Editing an antibody Fv against a YCII-related domain-containing protein

The target, a YCII-related domain-containing protein: MYYALFYDYVPGILERRGPFRPGHLDLVRAHHERGELLMAGAWGEPVDGALFIFKADGPETIEAFVESDPYVKNGLVVAHRIRQWNVVTGGGEQ

The starting Fv, with its heavy chain (HC) and light chain (LC) each numbered sequentially: VH: QVQLQESGPGLVKPSETLSLTCSISGVSMSGYYWSWIRQSPGKGLEWIGYIFSSGTAYYNPSLKSRLTISVDTSKNQFSLKITSVTAADTAVYYCASYTDSTYDAFQYWGQGTPVTVSS VL: EIVLTQSPATLSVSPGGRASLSCRASQSVMNLLSWYQQKPGQAPRLVIYGASNRATDISPRFSGSRSGTDFNLTISRMQSGDFAVYFCQQSFSEPITFGQGTKLEIK

Folding the sequences together gives this model.
């Protein structure tokens, strides 16, 4: 199953994330190395959000990521959404 | 469109303070990492630090005790000071900037200004 | 701090040829690696960002790739303007660090 995780960031995220960025990127790397997190990136100009694409058996893997994320734990993420994503092309499962 | 230009003295005496200014045109300062990078034959390209338009600055730990980076948004400028300079601080100094939209890659560079530390 | 090791130190390529430049990170930097071109007397110019994305106005002859901690810059159909020094740079962890450079020269 594919899932999309959306973050909405606080204003000024680029300078506010500094102390927490190492832990956040380590979490991203660990989930990627386990094959759970396929893609992660930010958007906006200035940056105001991010998208994370997971492959998992259920939303629990993504919920654990959110709970462990230093950005979430330290109030940098205003809101998040987890959406099951029905992929019609790409994904690499074939 | 976006232009960065370094200015300051090209010769600085040992133990004195190196002081440079970067003038910015074509963009508002908010939303960018305003950065100093230097290049020398001995150490290649070395990141010095960056500053945000808010005045929050981050420094390379190897130089941190001697560094001050400052911003003046009313002049669209940011500056670098390195105290107690030695010959090891002789380099070409660049101001540069990036946003997260380029994966923290330096898209904009000044032309560079050579600084020599010599008596 | 993260060390970026570039190889070779110098690479000689005939015009029209293909160059492949290597950058190895001392630990994972994910896709937070960029490549710069620098010609004598000029500032570095961004060529590739995010491991594989071409910067604005960069020819499709330039491509970047990643395998784990190994990154490559490939230049096909070399033109006279492509002979320069190339640097890689990581932004995964502060301090931001650069490789020592690969000089790409005419054979």
């Amino acid at each position: 199953m594919y899932y999309a995780l959306f973050y909405d960031y606080v204003p000024g995220i680029l300078e506010r994330r500094g102390p927490f960025r190492p832990g956040h990127l380590d979490l991203v790397r660990a989930h990627h190395e386990r094959g759970e997190l396929l893609m992660a990136g930010a958007w906006g100009e200035p940056v105001d959000g991010a998208l994370f694409i997971f492959k998992a058996d259920g939303p629990e893997t993504i919920e654990a990521f959110v709970e462990s994320d230093p950005y979430v734990k330290n109030g940098l993420v205003v809101a998040h959404r987890i959406r099951q994503w029905n992929v019609v092309t790409g994904g690499g499962e074939q | 469109q976006v232009q960065l230009q370094e200015s300051g003295p090209g010769l600085v005496k040992p133990s004195e303070t190196l002081s440079l200014t970067c003038s910015i045109s074509g963009v508002s300062m908010s939303g960018y990492y305003w950065s100093w990078i230097r290049q020398s034959p001995g150490k290649g390209l070395e990141w010095i630090g960056y500053i945000f338009s808010s005045g929050t600055a981050y420094y390379n730990p190897s130089l941190k005790s001697r560094l001050t980076i400052s911003v003046d948004t009313s002049k669209n400028q940011f500056s670098l000071k390195i105290t107690s300079v030695t010959a090891a601080d002789t380099a070409v100094y660049y101001c540069a900037s990036y946003t997260d939209s380029t994966y923290d890659a330096f898209q904009y560079w000044g032309q560079g200004t050579p600084v020599t530390v010599s008596s | 701090e993260i060390v970026l090791t570039q190889s070779p130190a110098t690479l000689s390529v005939s015009p029209g040829g293909r160059a492949s430049l290597s950058c190895r990170a001392s630990q994972s930097v994910m896709n937070l690696l960029s490549w710069y071109q620098q010609k004598p007397g000029q500032a570095p110019r961004l060529v590739i960002y995010g491991a594989s994305n071409r910067a604005t106005d960069i020819s499709p002859r330039f491509s970047g790739s990643r395998s784990g901690t190994d990154f490559n810059l490939t230049i096909s159909r070399m033109q006279s303007g492509d002979f320069a020094v190339y640097f890689c740079q990581q932004s995964f962890s502060e301090p931001i660090t650069f490789g020592q450079g690969t000089k790409l020269e005419i054979k």

All structures and binding outcomes here are computer predictions, not measurements.

1. HC S54, in CDR-H2, hydrogen-bonds to target E15. What happens with HC S54R? Result: Predicted binding is much weaker, and the starting design remains the parent. The variant has no reliable pose. Arginine complements glutamate in charge, but may be too long for a place that serine already reaches.

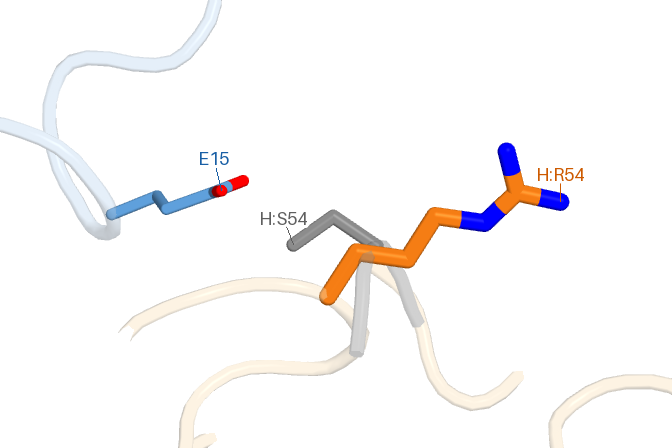
HC S54R beside target E15, with the old side chain gray, the new one orange and the target blue. Throughout, dashed lines are the polar contacts of just the one model drawn; a bond that most other predictions lack is treated as absent in the text.

2. HC Y33 hydrogen-bonds to target R17 and the backbone of target L14, while LC F92 packs against target L25. What do HC Y33R and LC F92L do together? Result: The modelled interaction gets weaker. The pose is too uncertain to read. Losing two aromatic rings, or bringing a positive charge near target R17, could be responsible.

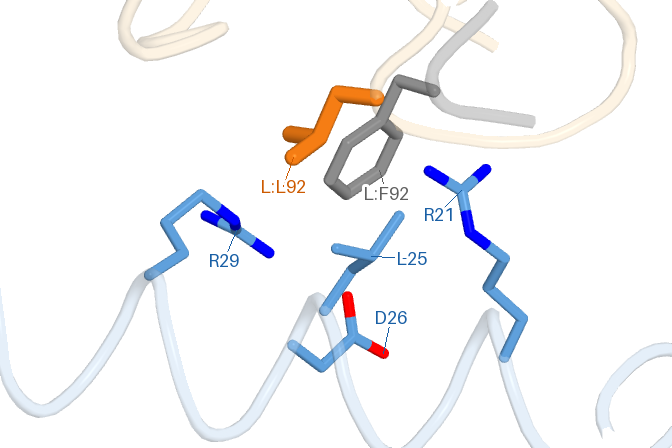
LC F92L with target R21, L25, D26 and R29.

3. LC S28, in CDR-L1, rests against target R29. How does LC S28T, which adds one methyl group, fare? Result: Predicted binding is weaker. No dependable pose emerges, so the cause is unclear, though a branched side chain may suit this loop poorly.

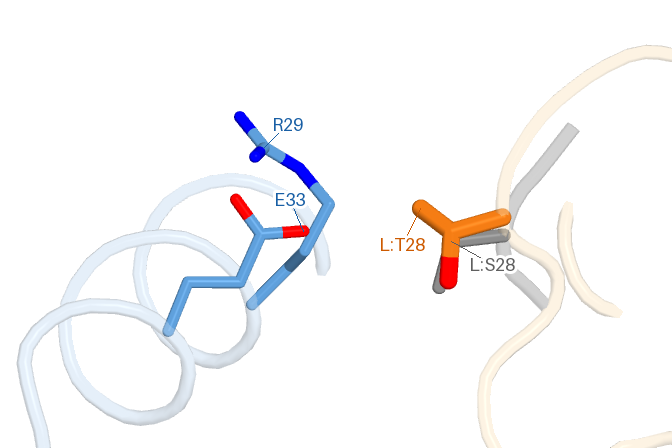
LC S28T with target R29 and E33.

4. Neither LC Q27 in CDR-L1 nor LC P95 in CDR-L3 has a lasting contact with the target. What follows from LC Q27E with LC P95S? Result: The modelled interaction gets much stronger, and this variant becomes the parent, carrying both edits forward. LC E27 forms a salt bridge with target R29, while LC S95 stays out of contact. The LC S28 backbone also hydrogen-bonds to target R29, and LC E94 packs against target P22. Charge pairing and a more flexible CDR-L3 are both plausible causes, and neither edit is tested alone.

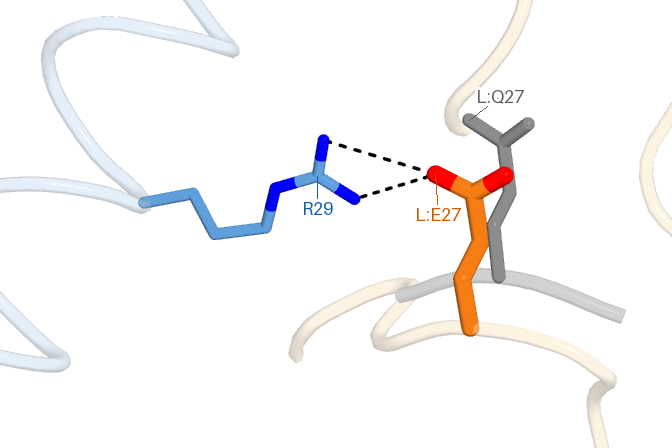
LC Q27E beside target R29.

5. In the new parent, HC Y33 packs against target L14 and hydrogen-bonds to target R17. LC F92 lies against target L25 and R29, with a backbone hydrogen bond to target R21. What about HC Y33I with LC F92L? Result: Predicted binding is much weaker. HC I33 still meets target L14 but has no hydroxyl for R17. LC L92 keeps its contacts, and HC Y58 gains one with target G18. Smaller aliphatic side chains may fill these sites less well than rings, though their separate effects are unknown.

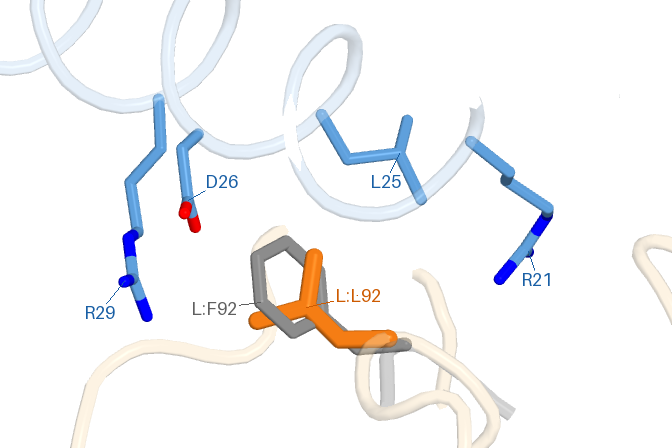
LC F92L with target R21, L25, D26 and R29.

6. LC F92 touches target R21, L25 and R29 along one helical face. What does the larger ring of LC F92W do? Result: It makes the modelled interaction weaker. Tryptophan keeps the same partners, but LC M30 trades its contact with target V28 for one with target H32, and HC S101 gains a hydrogen bond to target E45. The extra bulk may disturb the neighboring packing.

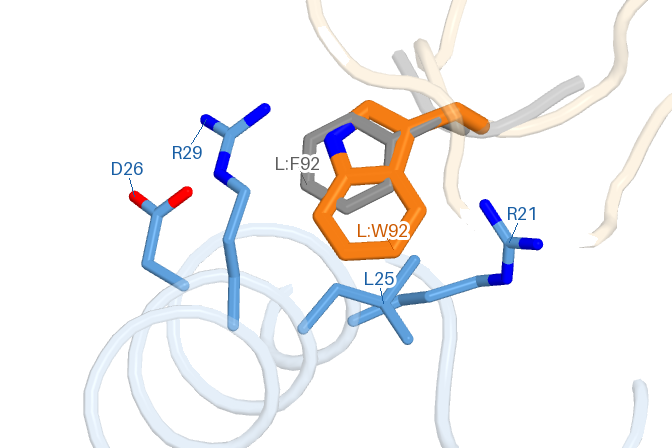
LC F92W with target R21, L25, D26 and R29.

7. HC G31, in CDR-H1, only grazes target L14. How does HC G31Q compare? Result: Predicted binding is essentially unchanged, and the parent is kept. Glutamine also just brushes target L14. HC Y58 gains packing with target G18 and LC L32 with target L25, while HC Y33 loses its hydrogen bond to target R17. This position seems peripheral enough to tolerate a longer side chain.

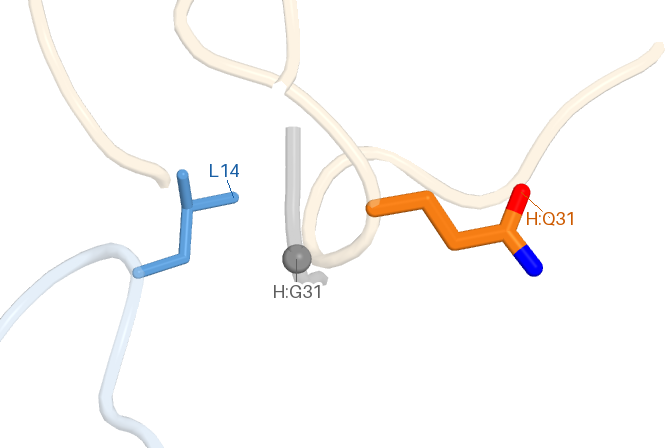
HC G31Q beside target L14.

8. HC S54 hydrogen-bonds to target E15, and LC N31 has no consistent contact. What comes of HC S54D with LC N31F? Result: The modelled interaction gets much weaker. HC D54 hardly reaches target E15, and HC T56 loses its hydrogen bond to that residue, although the HC G31 backbone gains one. LC F31 remains out of contact. Repulsion between carboxylates is a likely cause, but the LC edit may contribute.

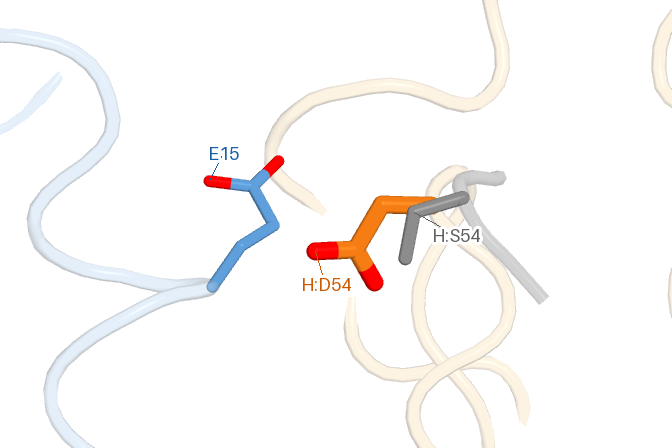
HC S54D beside target E15.

9. HC S101, in CDR-H3, lightly touches E45 in a target loop. What is the effect of HC S101R? Result: The modelled interaction stays about the same, so the parent stands. Arginine packs against target E45 and forms a salt bridge with it. The cost of shedding water and fixing a flexible side chain may cancel that attraction.

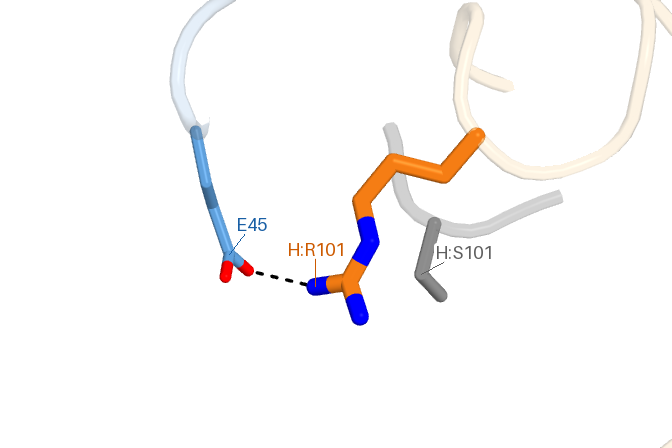
HC S101R beside target E45.

10. HC D100, in CDR-H3, skims target L14 and V47, while LC F92 contacts target R21, L25 and R29. How do HC D100L and LC F92M perform? Result: Together they make predicted binding weaker. HC L100 packs against both hydrophobic residues, and LC M92 keeps its partners, so the contacts do not explain the decline. The lost charge or the lost ring could matter.

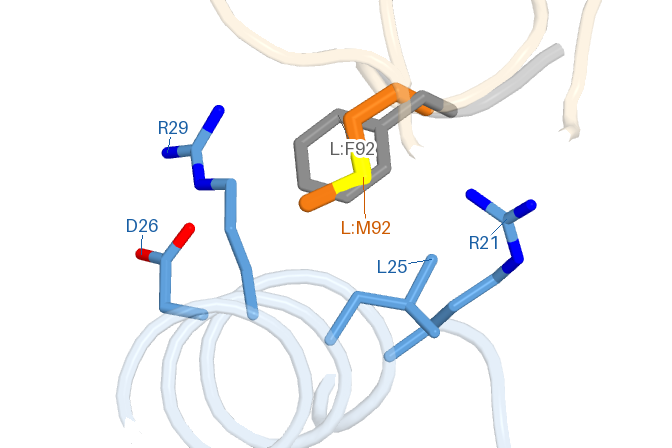
LC F92M with target R21, L25, D26 and R29.

11. LC S93, in CDR-L3, makes slight contact with target R21. What changes with LC S93F? Result: The modelled interaction gets weaker. The ring only grazes target R29, and LC F92 loses its backbone hydrogen bond to target R21, though HC Y58 picks up target G18. The bulk may shift the loop while adding little packing.

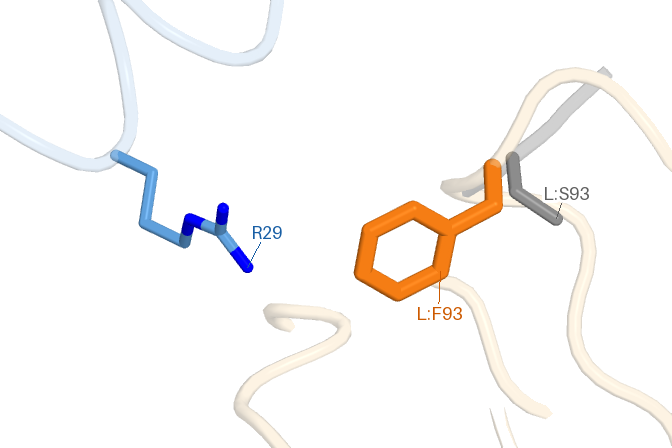
LC S93F beside target R29.

12. The LC S28 backbone hydrogen-bonds to target R29. What does LC S28R bring? Result: Predicted binding is weaker. Arginine keeps that bond and packs against target E33 in a salt bridge, and HC Y58 meets target G18. However, LC F92 loses its backbone bond to target R21. Accommodating the long side chain may cost more than the charge pair returns.

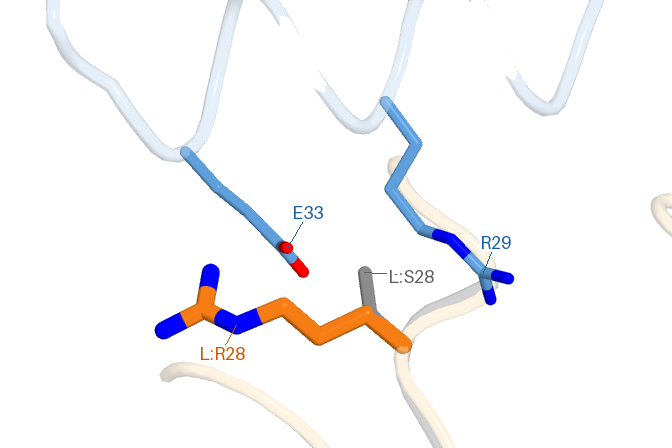
LC S28R with target R29 and E33.

13. Given that LC S28 bonds to target R29 through its backbone, what happens with LC S28A? Result: The modelled interaction gets much weaker. Alanine keeps the bond and packs against target R29, and HC Y58 touches target G18, so the contacts offer no explanation. Since threonine and arginine also fall short, serine's combination of small size and polarity may support the loop's shape.

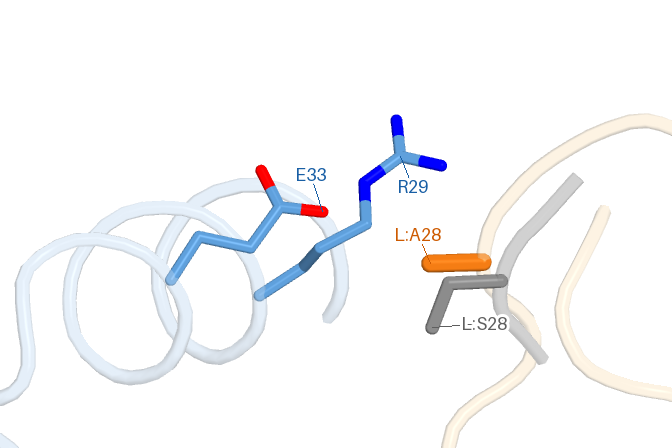
LC S28A with target R29 and E33.

14. HC Y32, in CDR-H1, has only a glancing contact with target L14. How does HC Y32R fare? Result: Predicted binding is stronger, and this variant becomes the parent. Arginine itself makes no lasting contact. HC S101 now packs against target L14 and bonds through its backbone to target R17, HC Y58 packs against target G18, and HC Y33 loses its bond to target R17. The benefit is probably indirect, perhaps from CDR-H3 settling differently.

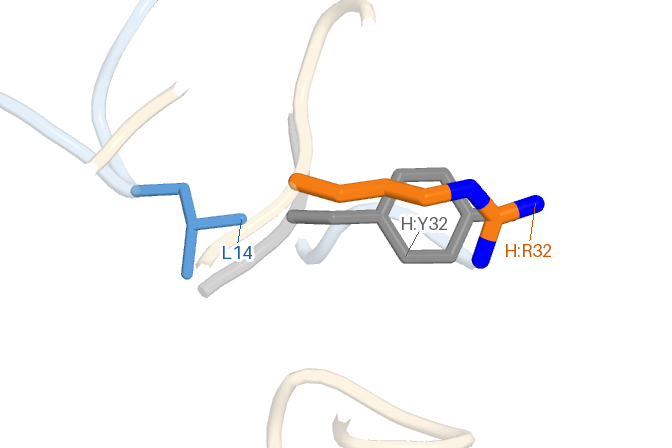
HC Y32R beside target L14.

15. HC F52, in CDR-H2, packs against target L14 and E15. What does HC F52H do? Result: The modelled interaction gets weaker, and the edit is dropped. Histidine keeps only the contact with target E15. HC S54 gains packing there, but HC T56 loses its hydrogen bond. A smaller, more polar ring probably covers the target's leucine less well.

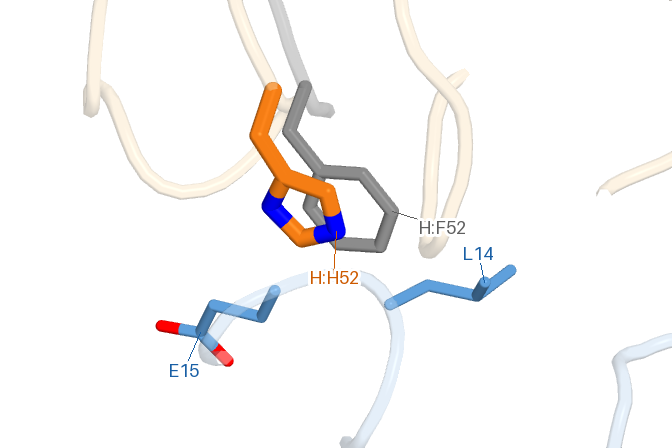
HC F52H with target L14 and E15.

The best design is variant 14, which carries LC Q27E, LC P95S and HC Y32R. Its predicted binding is much stronger than that of the starting design, and its interface is modelled with confidence.

Its sequence: VH: QVQLQESGPGLVKPSETLSLTCSISGVSMSGRYWSWIRQSPGKGLEWIGYIFSSGTAYYNPSLKSRLTISVDTSKNQFSLKITSVTAADTAVYYCASYTDSTYDAFQYWGQGTPVTVSS VL: EIVLTQSPATLSVSPGGRASLSCRASESVMNLLSWYQQKPGQAPRLVIYGASNRATDISPRFSGSRSGTDFNLTISRMQSGDFAVYFCQQSFSESITFGQGTKLEIK

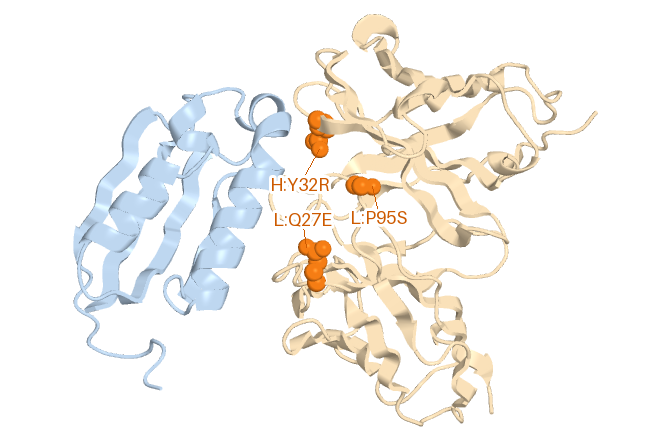
The final complex, with the target pale blue, the binder pale orange and the side chains that differ from the start as orange spheres.

What, then, does this target want? Around target L14 and E15, the predictions favor aromatic rings at HC Y33 and F52, and small, neutral hydroxyl side chains at HC S54 and T56. HC Y58 covers target G18, HC S101 contacts target L14, R17, E45 and V47, and acidic HC D104 pairs with target R21. Arginine is favored over tyrosine at HC 32, apparently for indirect reasons.

Along the target helix from R21 to R29, the predictions favor hydrophobic LC M30 and F92 over target L25, backbone hydrogen bonds from LC S91 and F92 to target R21, and serine at LC 28. LC E94 rests against target P22. Acidic LC E27 pairs with target R29, though its benefit is seen only together with LC S95.

The predictions argue against a charge at HC 54, histidine at HC 52, bulk at LC 93, and replacing LC S28 or F92, bearing in mind that several of those edits come only in pairs. An added salt bridge is not enough by itself: those to target E45 and E33 bring no predicted gain.